# A nanobody against an acidic helix

How does a binder grip a surface that alternates carboxylates with small, greasy side chains? Burying an acid costs it its water, so the binder must supply hydrogen bonds in return while covering the nonpolar patches nearby. That is the problem posed by a helix on our target, a phosphopantetheine-binding protein from Dactylosporangium.

The target: MSVDVERDALREELFAMVSRSTGGALESGESFGVATEFPDTGMTSISYLELIDGLETKYGVVVDLESDGLRLTSIDKVVDFLLEQGVAA

The starting nanobody: QVQLQESGGGLVMTGGSLRLSCAVSGRTISILMYAWFRQAPGKEREFVSGMFWLSGKTYSADSVKDRFTISRDKTKNTVYLQMNSLKPEDTAVYYCAADENPGNRSLFDPDAYDYWGQGTQVTVSS

Modelled complex:
């Protein structure tokens, strides 16, 4: 399968997870895209931690916030992390 | 828990147009990908066009990409396939399909999709 399709599929799943973690406050659109930095959206620490827990649960990855946290601040950065972990092989 | 109902098929002359609709109902919140497939007699079901629901990003098979357009109306929970410049080789039963977990699937493969409609016949005459 095309790498572009794999990335788009992960983006889609992450948009759904962010929407759930923020109670619908952040949705894919003009103000929230794949490159939008989570801190710039007003995402709360609680919502961010729920997103991280969701990633670990859904994809079976382990996130070390001390070493990984600065790399997990947008949809596309999370996609890059997941691909590095072998997700969506 | 998700139901797909296609409509809009029929008989059309070569060069004509049709718009197919796929009405989606049930627990649709979990669906992240919709696609149209088609199956001509004696052939396997093949991917036509697909769309990621939240982002709106679309993909189409090379044979139709300049002629067919997938789209959606979120308020009606409906997916469309606009088919222009139709050819006799487009004759097939067209199916709407839906997938909850596109990130771990081969999305051009019918086996990737969890839910299917019953199909609508499109016949293109010369």
């Amino acid at each position: 399968m095309s790498v572009d399709v794999e990335r788009d599929a992960l983006r889609e799943e992450l948009f759904a997870m962010v929407s759930r973690s923020t109670g619908g406050a952040l949705e894919s659109g003009e103000s929230f895209g794949v490159a939008t930095e989570f801190p710039d959206t007003g995402m709360t620490s609680i919502s961010y931690l729920e997103l991280i827990d969701g990633l670990e649960t859904k994809y079976g990855v382990v996130v070390d916030l001390e070493s990984d946290g600065l790399r997990l601040t947008s949809i596309d950065k999370v996609v890059d992390f997941l691909l590095e972990q072998g997700v969506a092989a | 828990q998700v139901q797909l109902q296609e409509s809009g098929g029929g008989l059309v002359m070569t060069g004509g147009s049709l718009r197919l609709s796929c009405a989606v109902s049930g627990r649709t919140i979990s669906i992240l990908m919709y696609a149209w497939f088609r199956q001509a007699p004696g052939k396997e079901r093949e991917f036509v066009s697909g769309m990621f629901w939240l982002s709106g990003k679309t993909y189409s098979a090379d044979s139709v990409k300049d002629r067919f357009t997938i789209s959606r109306d979120k308020t009606k929970n409906t997916v469309y396939l606009q088919m222009n410049s139709l050819k006799p080789e487009d004759t097939a039963v067209y199916y709407c399909a839906a997938d909850e977990n596109p990130g771990n699937r081969s999305l051009f493969d019918p086996d990737a999709y969890d839910y299917w409609g019953q199909g609508t016949q499109v016949t293109v005459s010369s």

All structures and binding outcomes here come from computation, and none from experiment. Numbering runs sequentially along each chain, without an antibody numbering scheme.

At the start, the binder's CDR2 lies across target Asp8 and Glu12, while CDR3 reaches target Met1, Val5, Ala9 and Glu13. Each design is compared with the incumbent, the best so far.

## The CDR3 edge and the CDR2 loop

We begin with serine in place of Asn104 in CDR3, and predicted binding is essentially unchanged. The asparagine has no lasting contact, and serine only grazes target Glu13 and Ala89. The starting design remains the incumbent.

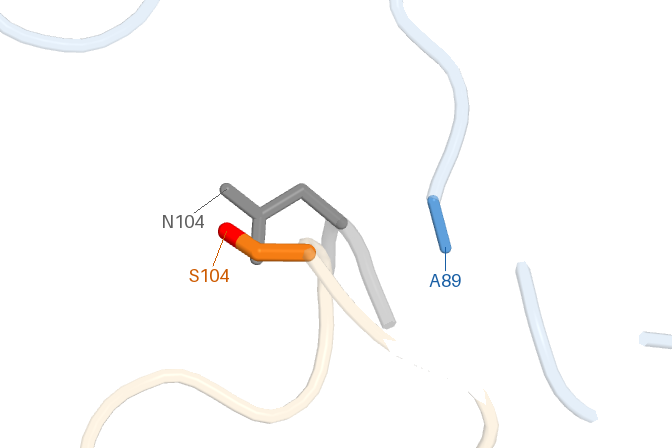
Serine in place of Asn104 near target Ala89, with the old side chain gray, the new one orange and target residues blue. These views use one predicted model apiece and draw its polar contacts as dashes; the text counts only contacts that most of the models share.

Next come tyrosine in place of Ser55 in CDR2 and alanine in place of Arg105 in CDR3, together a predicted gain. Ser55 hydrogen-bonds to target Glu12. Tyrosine keeps the backbone bond, lies against target Asp8, Arg11, Phe15 and Val34, and hydrogen-bonds to Arg11. Ala105 brushes target Met1, where arginine had no stable contact.

Elsewhere, the backbone of binder Leu54 gains a hydrogen bond to target Ser28, while binder Tyr59 and Asn101 lose theirs to target Asp4 and Lys58. The ring's added coverage is a plausible cause, but the mutations are not separated. Both enter the new incumbent.

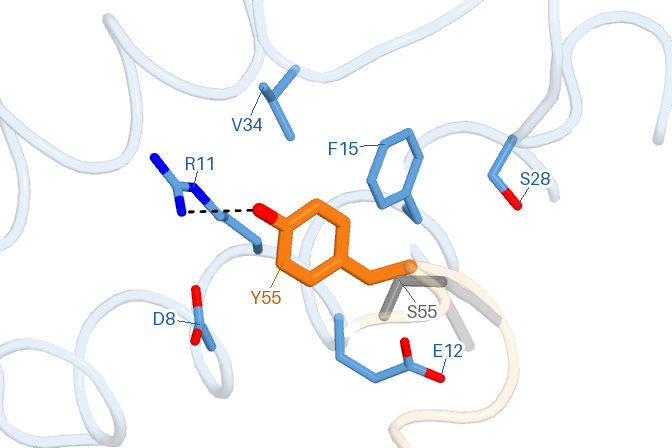
Tyrosine in place of Ser55, with target Asp8, Arg11, Glu12, Phe15, Ser28 and Val34.

Tyrosine in place of Trp53 with isoleucine in place of Lys57, both in CDR2, is predicted to weaken binding sharply. In the incumbent, the Trp53 backbone bonds to target Glu12, and Lys57 rests on target Asp8. The variant has no reliable placement. Removing a positive charge beside an acid may hurt, but either mutation could be responsible.

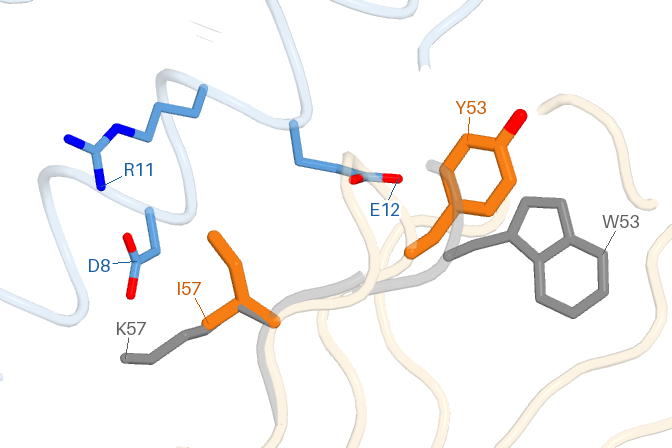
Tyrosine in place of Trp53 and isoleucine in place of Lys57, overlaid on the incumbent's pose near target Asp8, Arg11 and Glu12.

Glycine in place of Ala112 in CDR3 scores level with the incumbent. Neither residue holds a contact with the target, and we keep alanine.

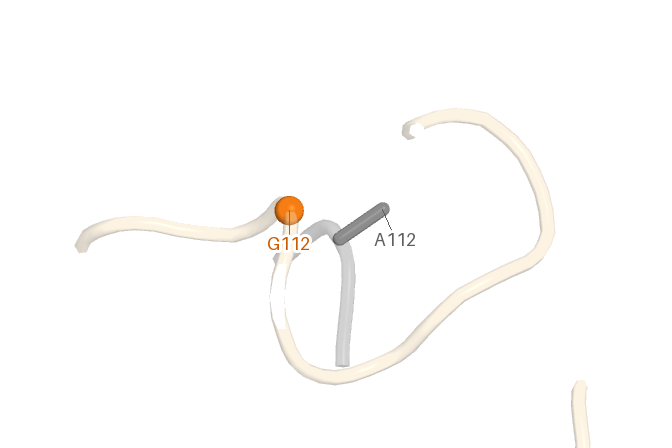
Glycine in place of Ala112, with no target residue close enough to draw.

Asparagine in place of Tyr55, combined with arginine in place of Asn104, gives a large predicted loss. The complex becomes too uncertain to read. Asparagine presumably cannot cover the ring's patch around target Phe15 and Val34, though the arginine, at a position that only skims target Met1 and Ala89, may share the blame.

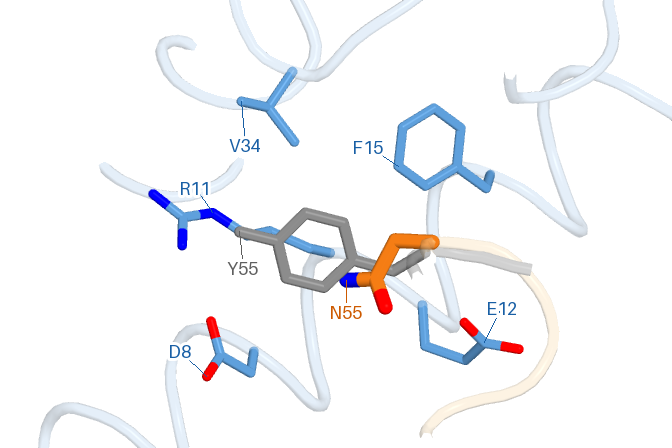
Asparagine in place of Tyr55, overlaid on the incumbent's pose beside target Arg11, Phe15 and Val34.

## CDR2 along the helix

With arginine in place of Tyr59, at the end of CDR2, the predicted effect is strongly negative. Tyrosine covers target Val5 and hydrogen-bonds to target Asp8. Arginine might seem a natural partner for that acid, yet no dependable pose emerges. Charge apparently cannot substitute for a ring with a well-placed hydroxyl.

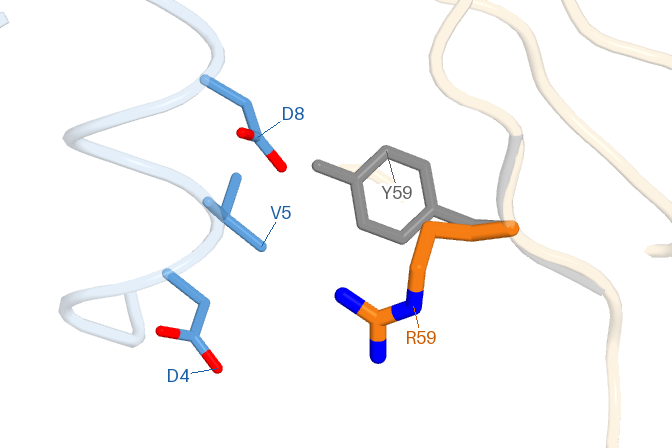
Arginine in place of Tyr59, overlaid on the incumbent's pose near target Asp4, Val5 and Asp8.

Histidine in place of Tyr55 scores below the incumbent. It still touches target Asp8 and Phe15 and adds a hydrogen bond to Glu12, while binder Tyr59 regains its bond to the target Asp4 backbone. But the contacts with target Arg11 and Val34 disappear, suggesting that tyrosine's longer reach matters.

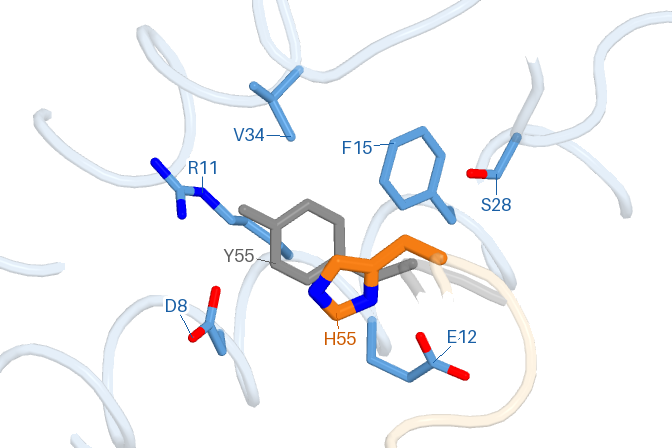
Histidine in place of Tyr55, with target Asp8, Arg11, Glu12, Phe15 and Val34.

Now take asparagine in place of Phe52 in CDR2 and phenylalanine in place of Leu107 in CDR3. The predicted loss is large, with no trustworthy pose. In the incumbent, Phe52 sits on target Asp8, Ala9 and Glu12, and Leu107 on target Val5. Both contacts are altered at once, so we cannot apportion the damage.

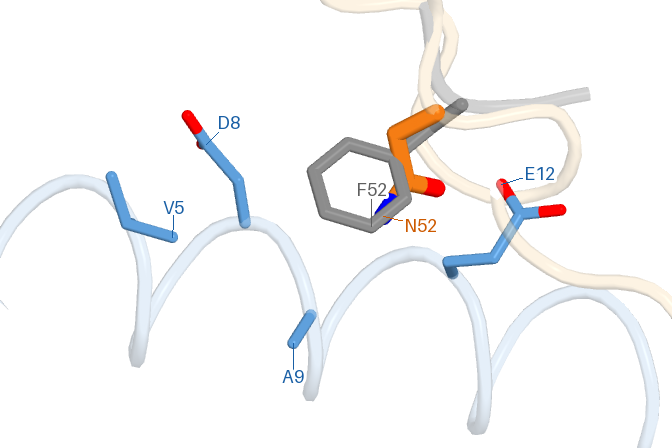
Asparagine in place of Phe52, overlaid on the incumbent's pose by target Val5, Asp8, Ala9 and Glu12.

Isoleucine in place of Phe52, on its own, scores far below the incumbent and leaves the docking unresolved. Hydrophobicity seems insufficient: a branched chain probably cannot lie over target Ala9 as a flat ring does.

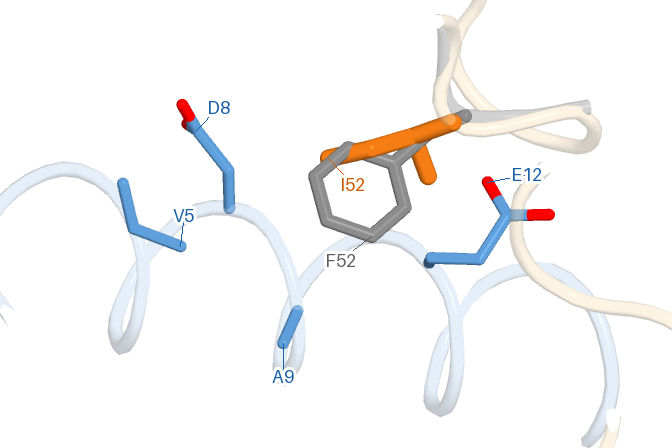
Isoleucine in place of Phe52, overlaid on the incumbent's pose by target Asp8, Ala9 and Glu12.

Lysine in place of Leu54 in CDR2 is predicted to weaken binding. It retains leucine's backbone bonds to target Glu12 and Ser28 and its packing on Glu12, Phe15 and Ala16, and even adds a salt bridge to target Glu27. The contacts alone do not explain the loss; perhaps a charged side chain is costly against this nonpolar patch.

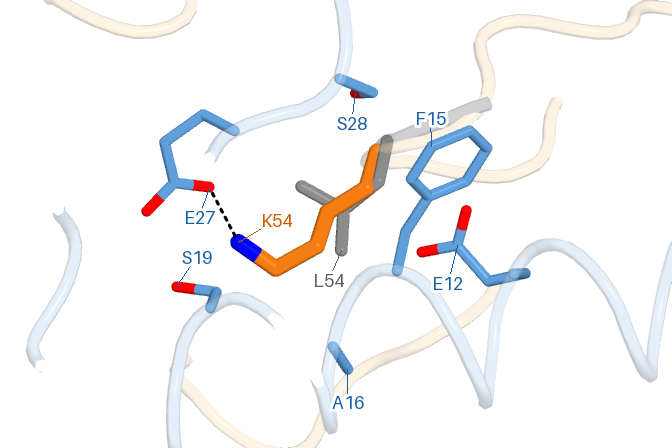
Lysine in place of Leu54, with target Glu12, Phe15, Ala16, Glu27 and Ser28.

For asparagine in place of Tyr59, the predicted effect is heavily negative, and the binder finds no convincing position. Asparagine can donate hydrogen bonds, but is probably too short to both cover target Val5 and reach Asp8.

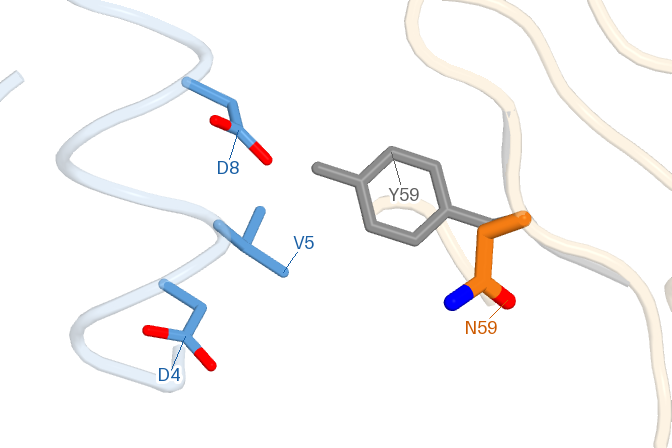
Asparagine in place of Tyr59, overlaid on the incumbent's pose near target Asp4, Val5 and Asp8.

Arginine in place of Phe52 brings a steep predicted loss. Although target Asp8 and Glu12 flank this position, no credible complex forms in the model. The spot over target Ala9 seems to call for a nonpolar face more than a countercharge.

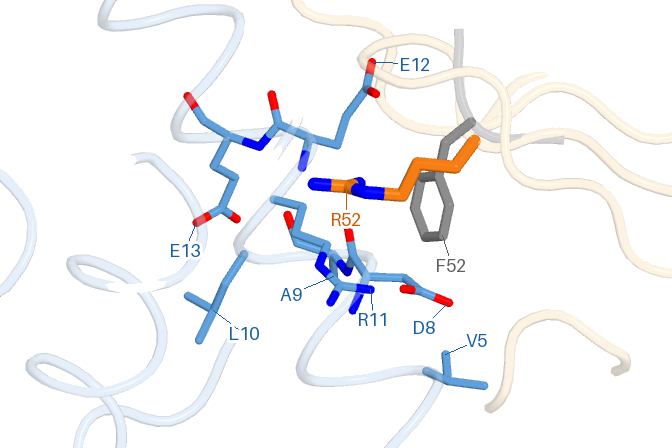
Arginine in place of Phe52, overlaid on the incumbent's pose among target Asp8, Ala9, Glu12 and Glu13.

Histidine in place of Phe52 also scores far below the incumbent, with its placement uncertain. A flat ring survives here, but a smaller, more polar one, so phenylalanine's size and hydrophobicity may count alongside its shape.

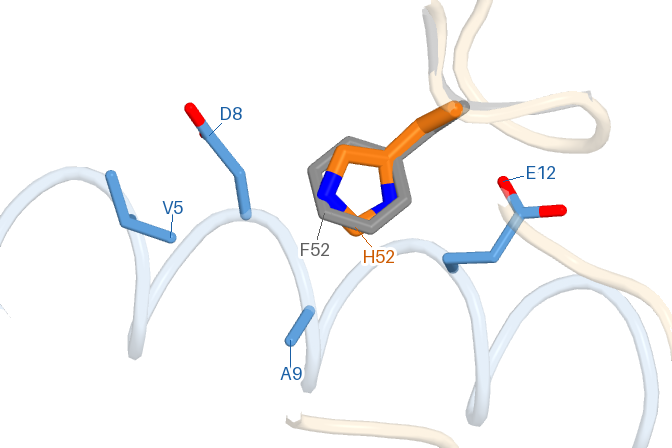
Histidine in place of Phe52, overlaid on the incumbent's pose by target Asp8, Ala9 and Glu12.

Histidine in place of both Phe52 and Lys57 is predicted to weaken binding greatly, again without a reliable pose. Both original residues touch target Asp8. Since His52 alone does such damage, we learn little about position 57, and the incumbent stands.

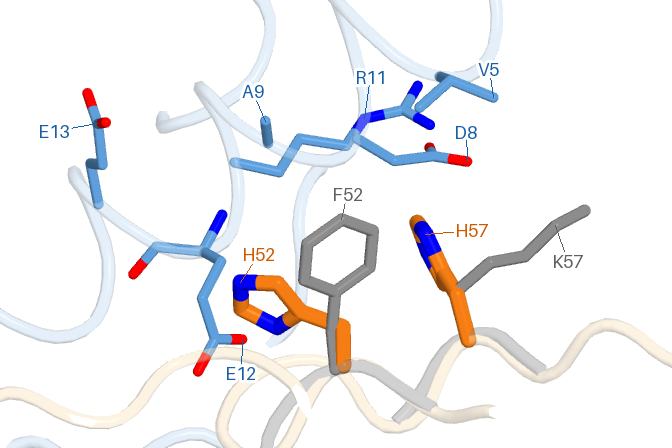
Histidine in place of Phe52 and Lys57, overlaid on the incumbent's pose near target Asp8, Ala9, Arg11 and Glu12.

## CDR3 beside Glu13

Threonine in place of Pro102 is predicted to strengthen binding. Proline touches the helix in the starting design but has no persistent contact in the incumbent. Threonine nestles against target Ala9, Glu12 and Glu13 and hydrogen-bonds to Glu13, while binder Phe108 picks up target Val5. Unlike proline, threonine can donate hydrogen bonds, which likely suits this acidic stretch. This design becomes the incumbent.

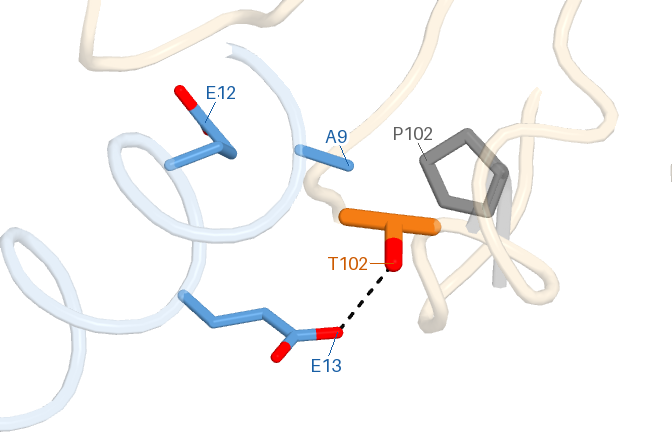
Threonine in place of Pro102, with target Ala9, Glu12 and Glu13.

## The patches around Phe15 and Val5

Tyrosine in place of Leu54 gives a predicted gain. It keeps the backbone bond to target Glu12 and the packing on Glu12, Phe15 and Ala16, and extends to target Ser19. The backbone bond to target Ser28 passes to binder Tyr55, which also settles against Glu12, and binder Lys57 forms a salt bridge with target Asp8. A broad, uncharged ring appears to cover more of the helix. We carry it forward.

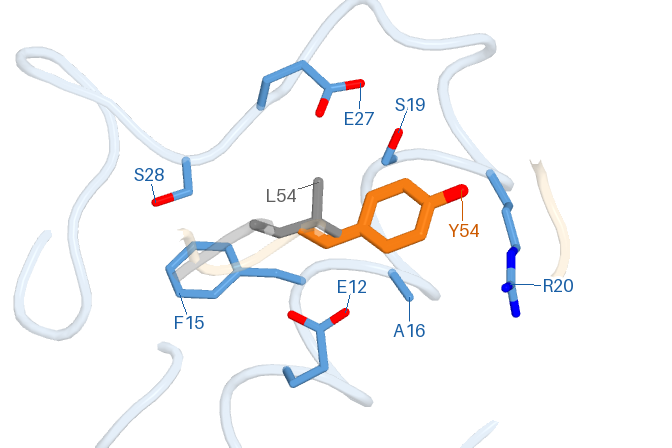
Tyrosine in place of Leu54, with target Glu12, Phe15, Ala16, Ser19 and Ser28.

Serine in place of Tyr59 scores far below this incumbent. The packing on target Val5 and Asp8 and the hydrogen bond to Asp8 all vanish, and binder Phe108 also leaves Val5. A hydroxyl seems of little use without the ring that delivers it.

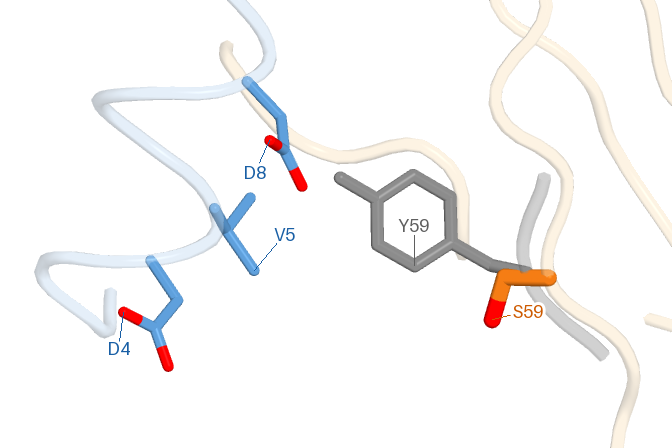
Serine in place of Tyr59, with target Asp4, Val5 and Asp8.

With valine in place of Tyr54, the predicted loss is large. Valine preserves the contacts with target Glu12, Phe15 and Ala16 but misses Ser19. Also gone are binder Trp53's backbone bond to Glu12, framework Lys74's salt bridge to target Glu27, and binder Thr102's contact with target Ala9. The smaller side chain may unsettle the wider interface, and tyrosine stays.

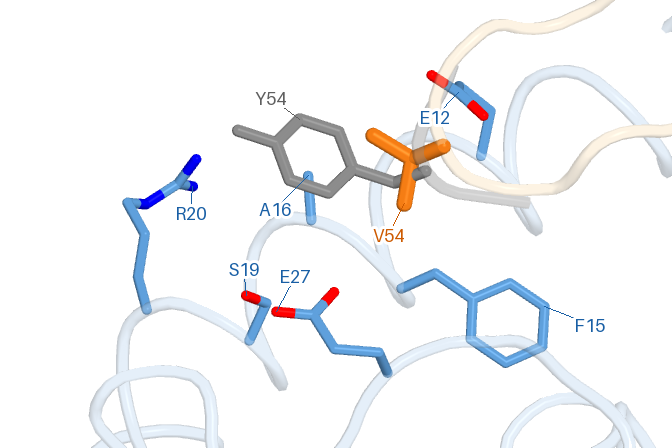
Valine in place of Tyr54, with target Glu12, Phe15, Ala16, Ser19 and Glu27.

## The whole interface

The best design carries Tyr54, Tyr55, Thr102 and Ala105. It scores far above the start in predicted binding, with a confidently modelled interface.

Its sequence: QVQLQESGGGLVMTGGSLRLSCAVSGRTISILMYAWFRQAPGKEREFVSGMFWYYGKTYSADSVKDRFTISRDKTKNTVYLQMNSLKPEDTAVYYCAADENTGNASLFDPDAYDYWGQGTQVTVSS

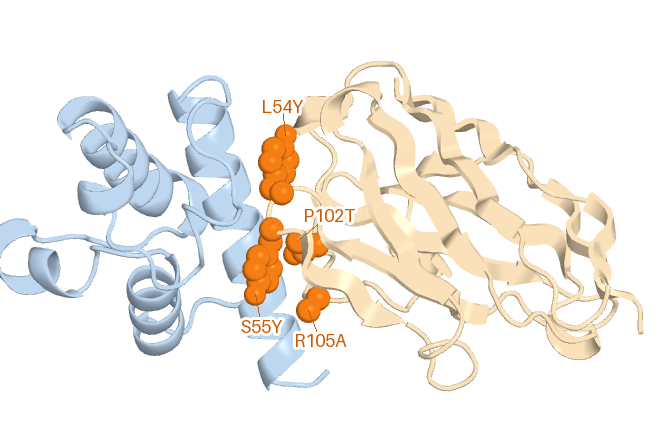
The final complex, with the target pale blue, the binder pale orange and side chains that differ from the start as orange spheres.

So what does this target want? The predictions favor aromatic side chains from CDR2 laid along the acidic helix: Phe52 over target Ala9, Tyr54 across target Phe15 to Ser19, Tyr55 reaching target Arg11 and Val34, and Tyr59 covering target Val5 while bonding to Asp8. The binder's backbone at positions 53 to 55 holds target Glu12, and a small donor, Thr102, meets target Glu13. Binder Lys57 and Lys74 pair with target Asp8 and Glu27, though neither is tested alone.

The predictions disfavor shrinking those rings or trading them for other polar or branched side chains, and the mutations tried alone at binder positions 104 and 112 offer little. Above all, avoid adding positive charge simply because the target is acidic: at binder positions 52, 54 and 59, it is predicted to weaken binding.